Side-chain swaps in a minibinder against an Azonexaceae helix-turn-helix protein

The target is a helix-turn-helix motif protein from Azonexaceae, or possibly one domain of it.

Target sequence: MPSALTCLARNASHSSLSGLRRLLGLSQAALAGRLGVSQPHVAQLESQADMHLGTLRRHIAALGGELELVVRFPDQRIEIVLPDNNTPHPPH

Starting binder: EPYVEVPVRMTVEQAGKPFELSVIIRVRPKGEDPEVREKIREIVQEIAAAILRLFLDELEKAA

Structures and outcomes are computed, not measured, with every verdict on binding drawn from a predicted interface score.

1. R26Y/I43E comes out far behind the starting design in the prediction. Binder Arg26 forms salt bridges with target Glu66 and Glu68, while binder Ile43 rests against target Ser16, Gly19 and Leu20. The mutant has no reliable pose, but losing the charge pairing and pushing a carboxylate against a leucine are both plausible costs.

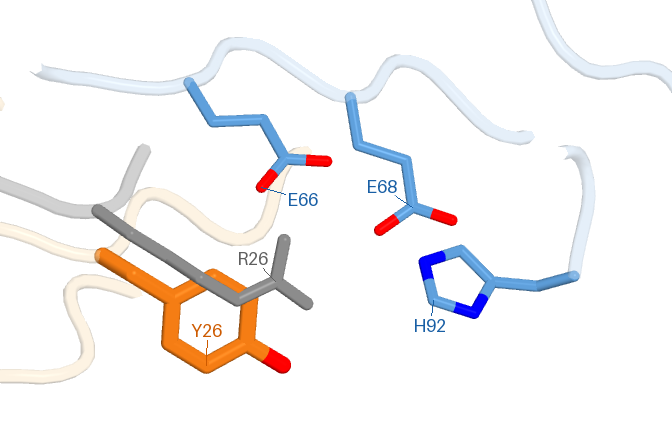
R26Y overlaid on the earlier pose near target Glu66 and Glu68, with the old side chain gray, the new one orange and target residues blue. In every panel, a dashed line is a polar contact in that particular model; the discussion ignores those that don't recur across predictions.

2. E20N/V23A/I25M is far inferior by the score. In the binder's second strand, Glu20 makes a backbone hydrogen bond with target Arg72, Val23 grazes the target strand, and Ile25 sits against target Ile60 and Leu67. The mutant cannot be placed confidently; trading two strand-favoring, branched residues for alanine and methionine may loosen this segment.

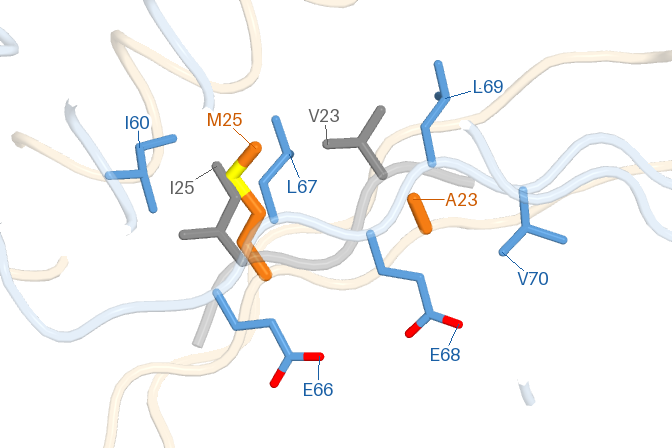
I25M and V23A on the earlier pose, near target Ile60, Leu67 and Leu69.

3. With L21Y/A50S, the modelled interface deteriorates. Binder Leu21 and Ala50 originally meet target Val71 and Ala12, respectively. Each swap brings a hydroxyl to a nonpolar contact, a possible mismatch that the uncertain pose cannot confirm.

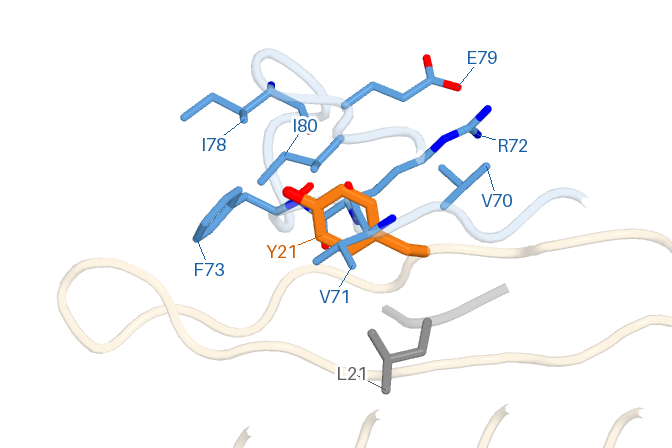
L21Y on the earlier pose, near target Val71, Phe73 and Ile80.

4. F19Y/R28K/F55E comes out behind in the prediction. Binder Phe19 leans on target Phe73, binder Arg28 hardly reaches the target, and binder Phe55 covers target Leu69 and Val71. A charge on that last hydrophobic patch is the likeliest problem, though no dependable pose emerges.

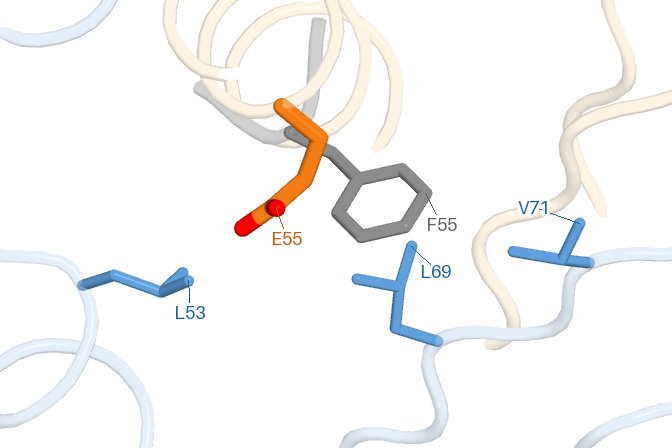
F55E beside target Leu53, Leu69 and Val71.

5. For K30T/K39L/E46H, the modelled interface deteriorates sharply. Binder Lys30 skims target Leu24, binder Lys39 lies against target Leu23, and binder Glu46 hydrogen-bonds to target Ser16. Histidine may fail to keep that bond, but the mutant's placement is too uncertain to tell.

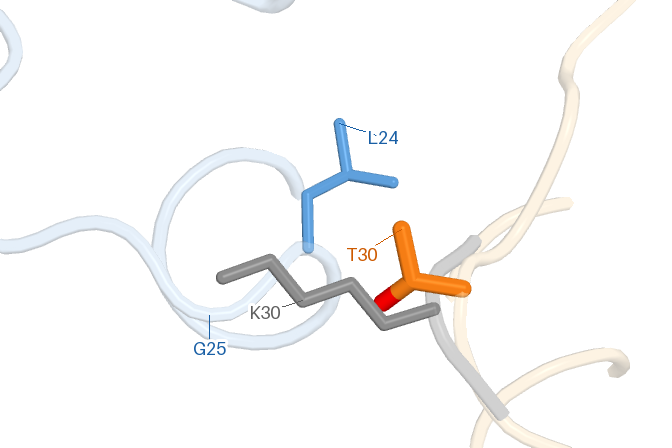
K30T on the earlier pose, near target Leu24 and Gly25.

6. I24Y/V44W/L54F falls far behind in the prediction. Binder Ile24, Val44 and Leu54 contact target Glu68, Leu20 and Leu5, respectively. No trustworthy pose results, and the larger aromatic side chains, particularly tryptophan in place of valine, may crowd the interface.

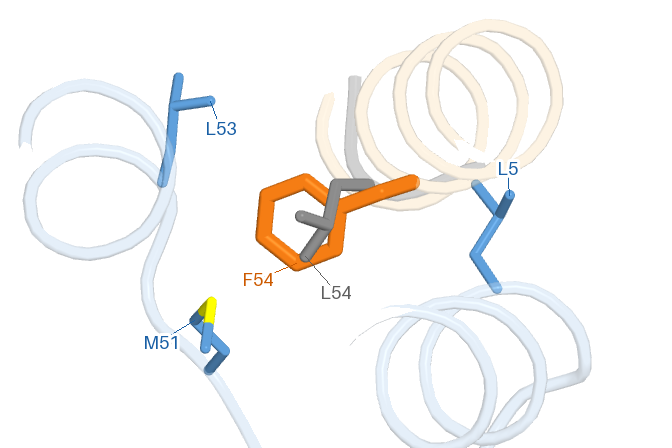
L54F beside target Leu5, Met51 and Leu53.

7. E20Q/I24F/R26I is greatly inferior by the score. These binder positions pair through their backbones with target Arg72, Glu68 and Glu66, bonds that the new residues could in principle keep. The mutant's pose is unresolved, but as in the first mutant, losing the salt bridges of binder Arg26 is a reasonable suspect.

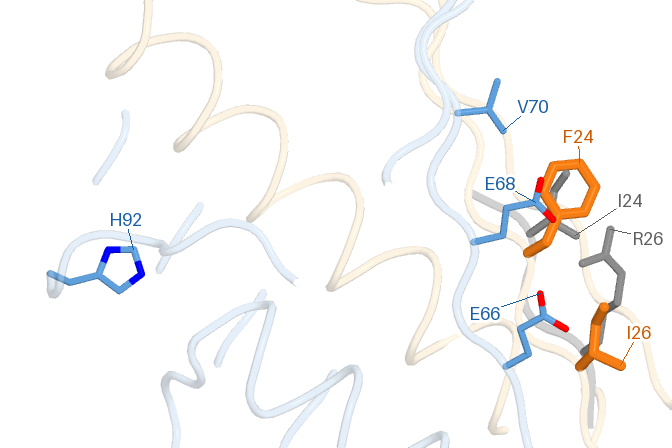
I24F and R26I beside target Glu66, Glu68 and Val70.

8. F19D/I51S/L54V is inferior by the score, so the starting design remains the current lead. Binder Phe19 meets target Phe73, binder Ile51 meets target Leu56 and Leu67, and binder Leu54 meets target Leu5. Every swap removes nonpolar surface, which may explain the result, although the new contacts cannot be read with confidence.

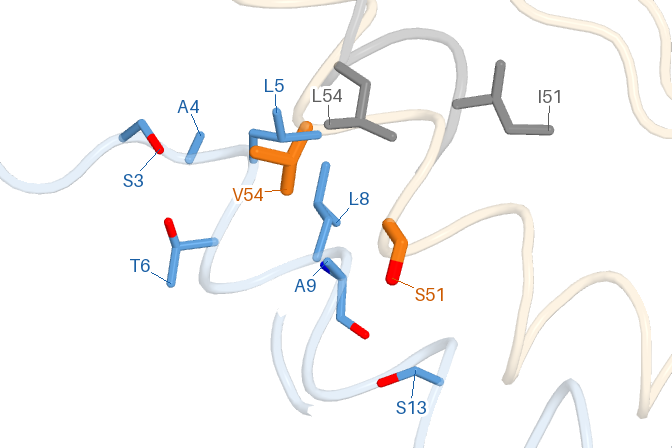
I51S and L54V on the earlier pose, near target Leu5, Leu8 and Ala9.

9. V27I/V36R comes out ahead in the prediction and becomes the current lead. Binder Ile27 keeps valine's contact with target Leu24 while offering a little more hydrocarbon. In the binder helix, Val36 only brushes target Leu23, whereas the longer arginine hydrogen-bonds to that residue's backbone. Either swap, or both, could supply the gain.

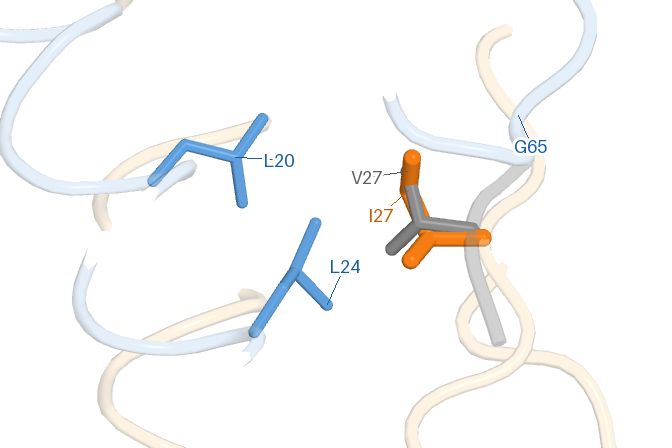
V27I beside target Leu20, Leu24 and Gly65.

10. With L21A/S22F/I47F, the modelled interface deteriorates severely. In the current lead, binder Leu21 touches target Val71, binder Ser22 pairs with the backbone of target Val70, and binder Ile47 nestles against target Ser16 and Leu20. Alanine may leave a gap and phenylalanine may overfill the space between helices, but there is no reliable pose to check.

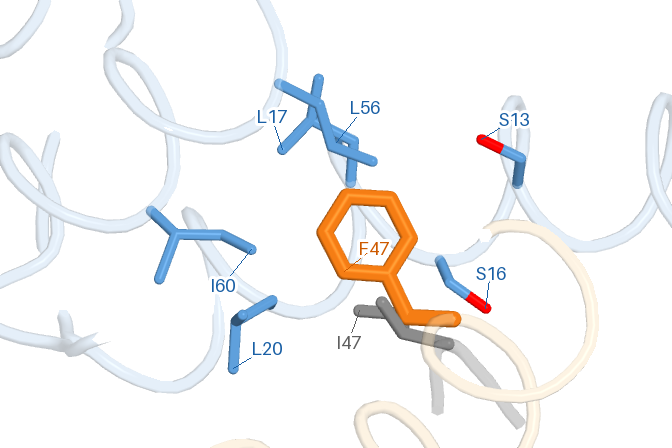
I47F among target Ser16, Leu17, Leu20 and Leu56.

11. P7E/R28N/D57R is superior by the score, and all three swaps carry forward. Binder positions 7 and 57 make no consistent target contact before or after, and binder Asn28 only grazes target Leu24 and Gly64. Elsewhere, binder Ile40 gains target Leu20, binder Leu54 gains target Leu53, and binder Phe55 exchanges target Leu82 for Ile80. The binder may settle differently, but the swapped residues' own contacts do not explain the gain.

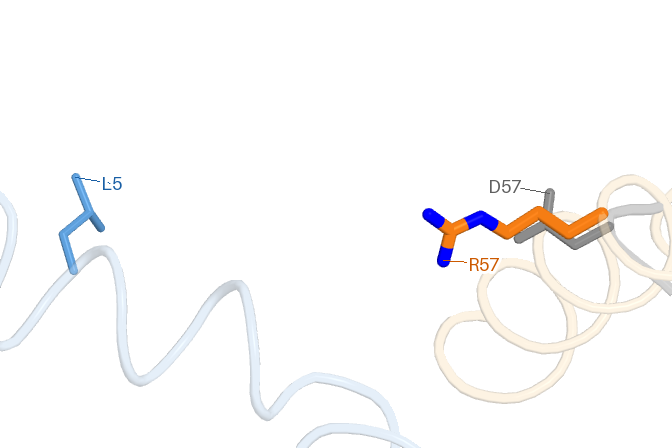
D57R with target Leu5.

12. With E20Q/I51A/L54R, the modelled interface improves, and this mutant takes over as the current lead. Binder Arg54 keeps leucine's contact with target Leu53, adds a salt bridge to target Asp50, and both hydrogen-bonds to and lies against target His52. Binder Ala51 gives up isoleucine's contact with target Leu67, while binder Ile47 now reaches target Leu56. Binder Gln20 retains the backbone bond to target Arg72. Arginine's nonpolar stem and charged tip appear well suited to its mixed patch, though its contribution is not isolated.

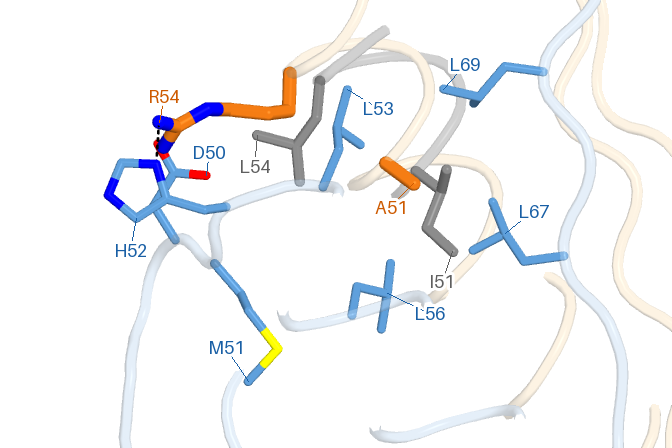
L54R and I51A near target Asp50, His52, Leu53 and Leu56.

13. V12R/K30E is about level with the current lead by the score and is not kept. Neither binder position, one in the first strand and one in a loop, engages the target steadily before or after, which probably explains the tolerance for altered charge.

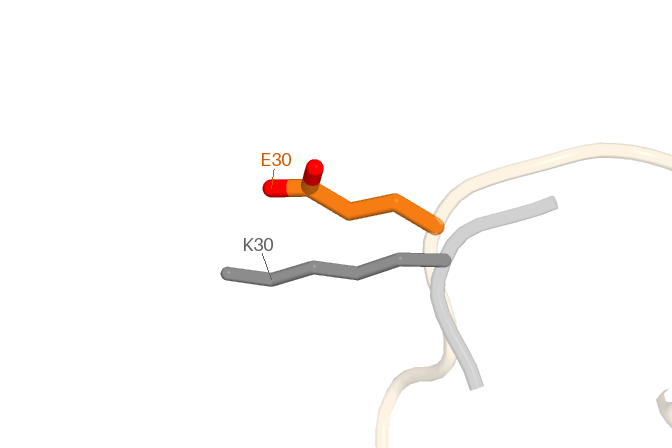
K30E, with no target residue near enough to draw.

14. T11D/I25V/D33S comes out behind in the prediction. Binder positions 11 and 33 have no lasting target contact, and binder Val25 still meets target Ile60 and Leu67. Elsewhere, binder Val23 and Ala51 gain packing, while binder Arg36, Ile43 and Arg54 lose it against target Leu23, Gly19 and Leu53, respectively. The shorter valine may shift how the binder sits, but the cause is unclear.

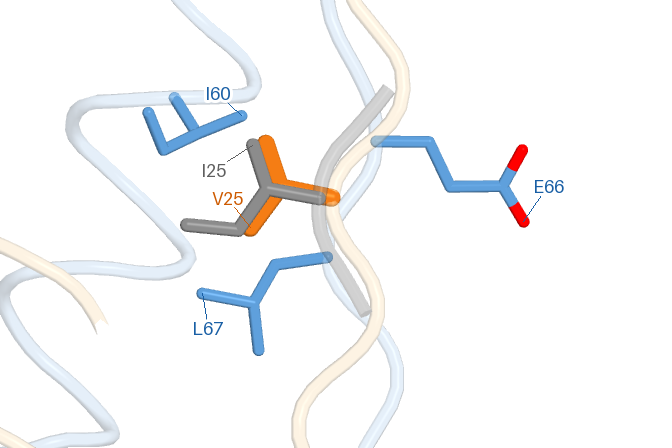
I25V beside target Ile60, Glu66 and Leu67.

15. Q20V/V23E/R36E is far inferior by the score. Binder Gln20 pairs with the backbone of target Arg72, binder Val23 now rests on target Leu69, and binder Arg36 bonds to the backbone of target Leu23. The mutant has no credible pose. Glutamate probably suits neither of its sites, being charged where valine is nonpolar and unable to donate arginine's hydrogen bond.

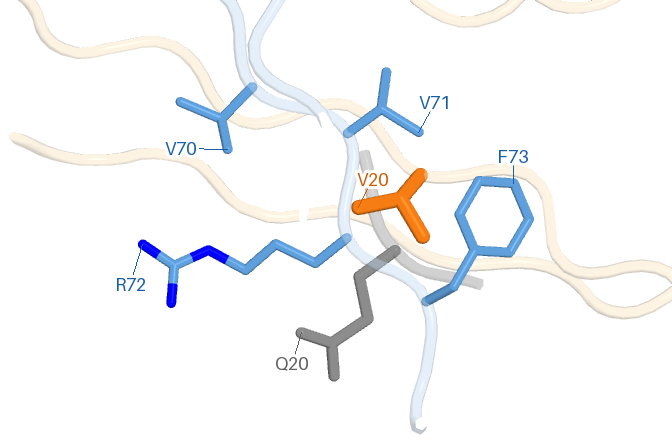
Q20V on the earlier pose, near target Val71, Arg72 and Phe73.

16. With R26S/A51V/E58D, the modelled interface deteriorates. Binder Ser26 keeps the backbone bond to target Glu66 but forfeits the salt bridges to target Glu66 and Glu68. Binder Val51 makes fuller contact with target Leu53, while binder Asp58 loses a marginal one. Elsewhere, binder Ile27 gains packing, and binder Ile25, Arg36 and Ile47 each lose some. The missing salt bridges are a likely cause, consistent with the other replacements of binder Arg26.

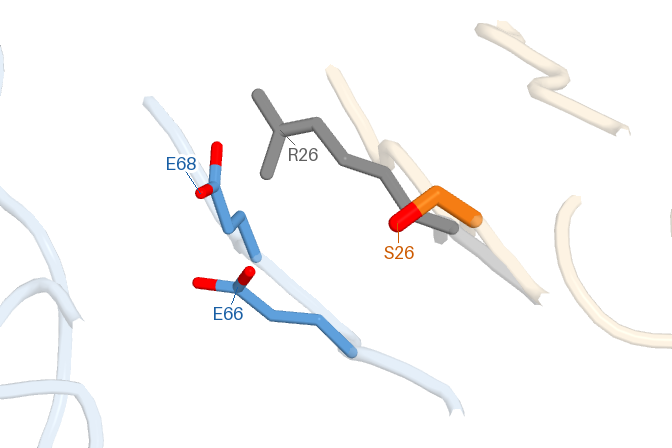
R26S beside target Glu66 and Glu68.

The best design is mutant 12, which carries P7E/E20Q/V27I/R28N/V36R/I51A/L54R/D57R. It comes out far ahead of the start in the prediction, with a confidently modelled interface.

Final binder: EPYVEVEVRMTVEQAGKPFQLSVIIRINPKGEDPERREKIREIVQEIAAAALRRFLRELEKAA

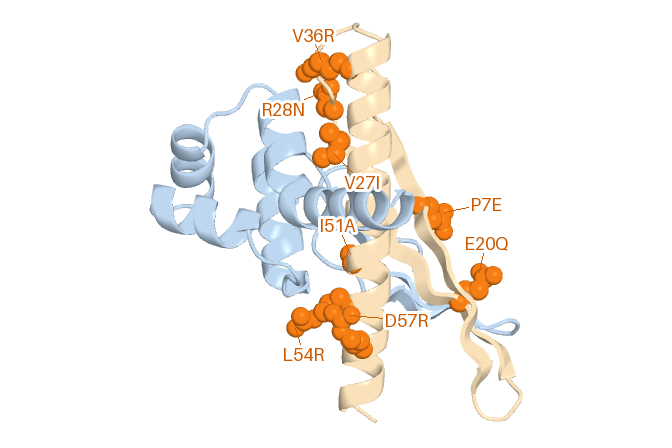
The final complex, with the target pale blue, the binder pale orange and side chains that differ from the start as orange spheres.

The predictions favor a binder strand whose positions 20, 22, 24 and 26 pair by backbone with target Arg72, Val70, Glu68 and Glu66. Alternating with these, binder Phe19, Leu21, Val23, Ile25 and Ile27 supply nonpolar packing. On the binder helix, branched aliphatic residues at 40, 43, 44 and 47 surround target Leu20, while binder Phe55 covers target Leu53, Leu69, Val71 and Ile80. Alanine suffices at binder position 51, at least alongside Arg54.

Around this core, the models favor arginine at binder position 26 for target Glu66 and Glu68, at 36 for the backbone of target Leu23, and at 54 for target Asp50 and His52. In the final model, binder Arg57 also pairs with target Asp50, and binder Glu46 keeps its bond to target Ser16. Because the swaps come in groups, the warnings are inferences, but the predictions argue against removing binder Arg26, placing acidic residues at binder positions 19, 23, 43 or 55, and putting bulky aromatics at 44 or 47.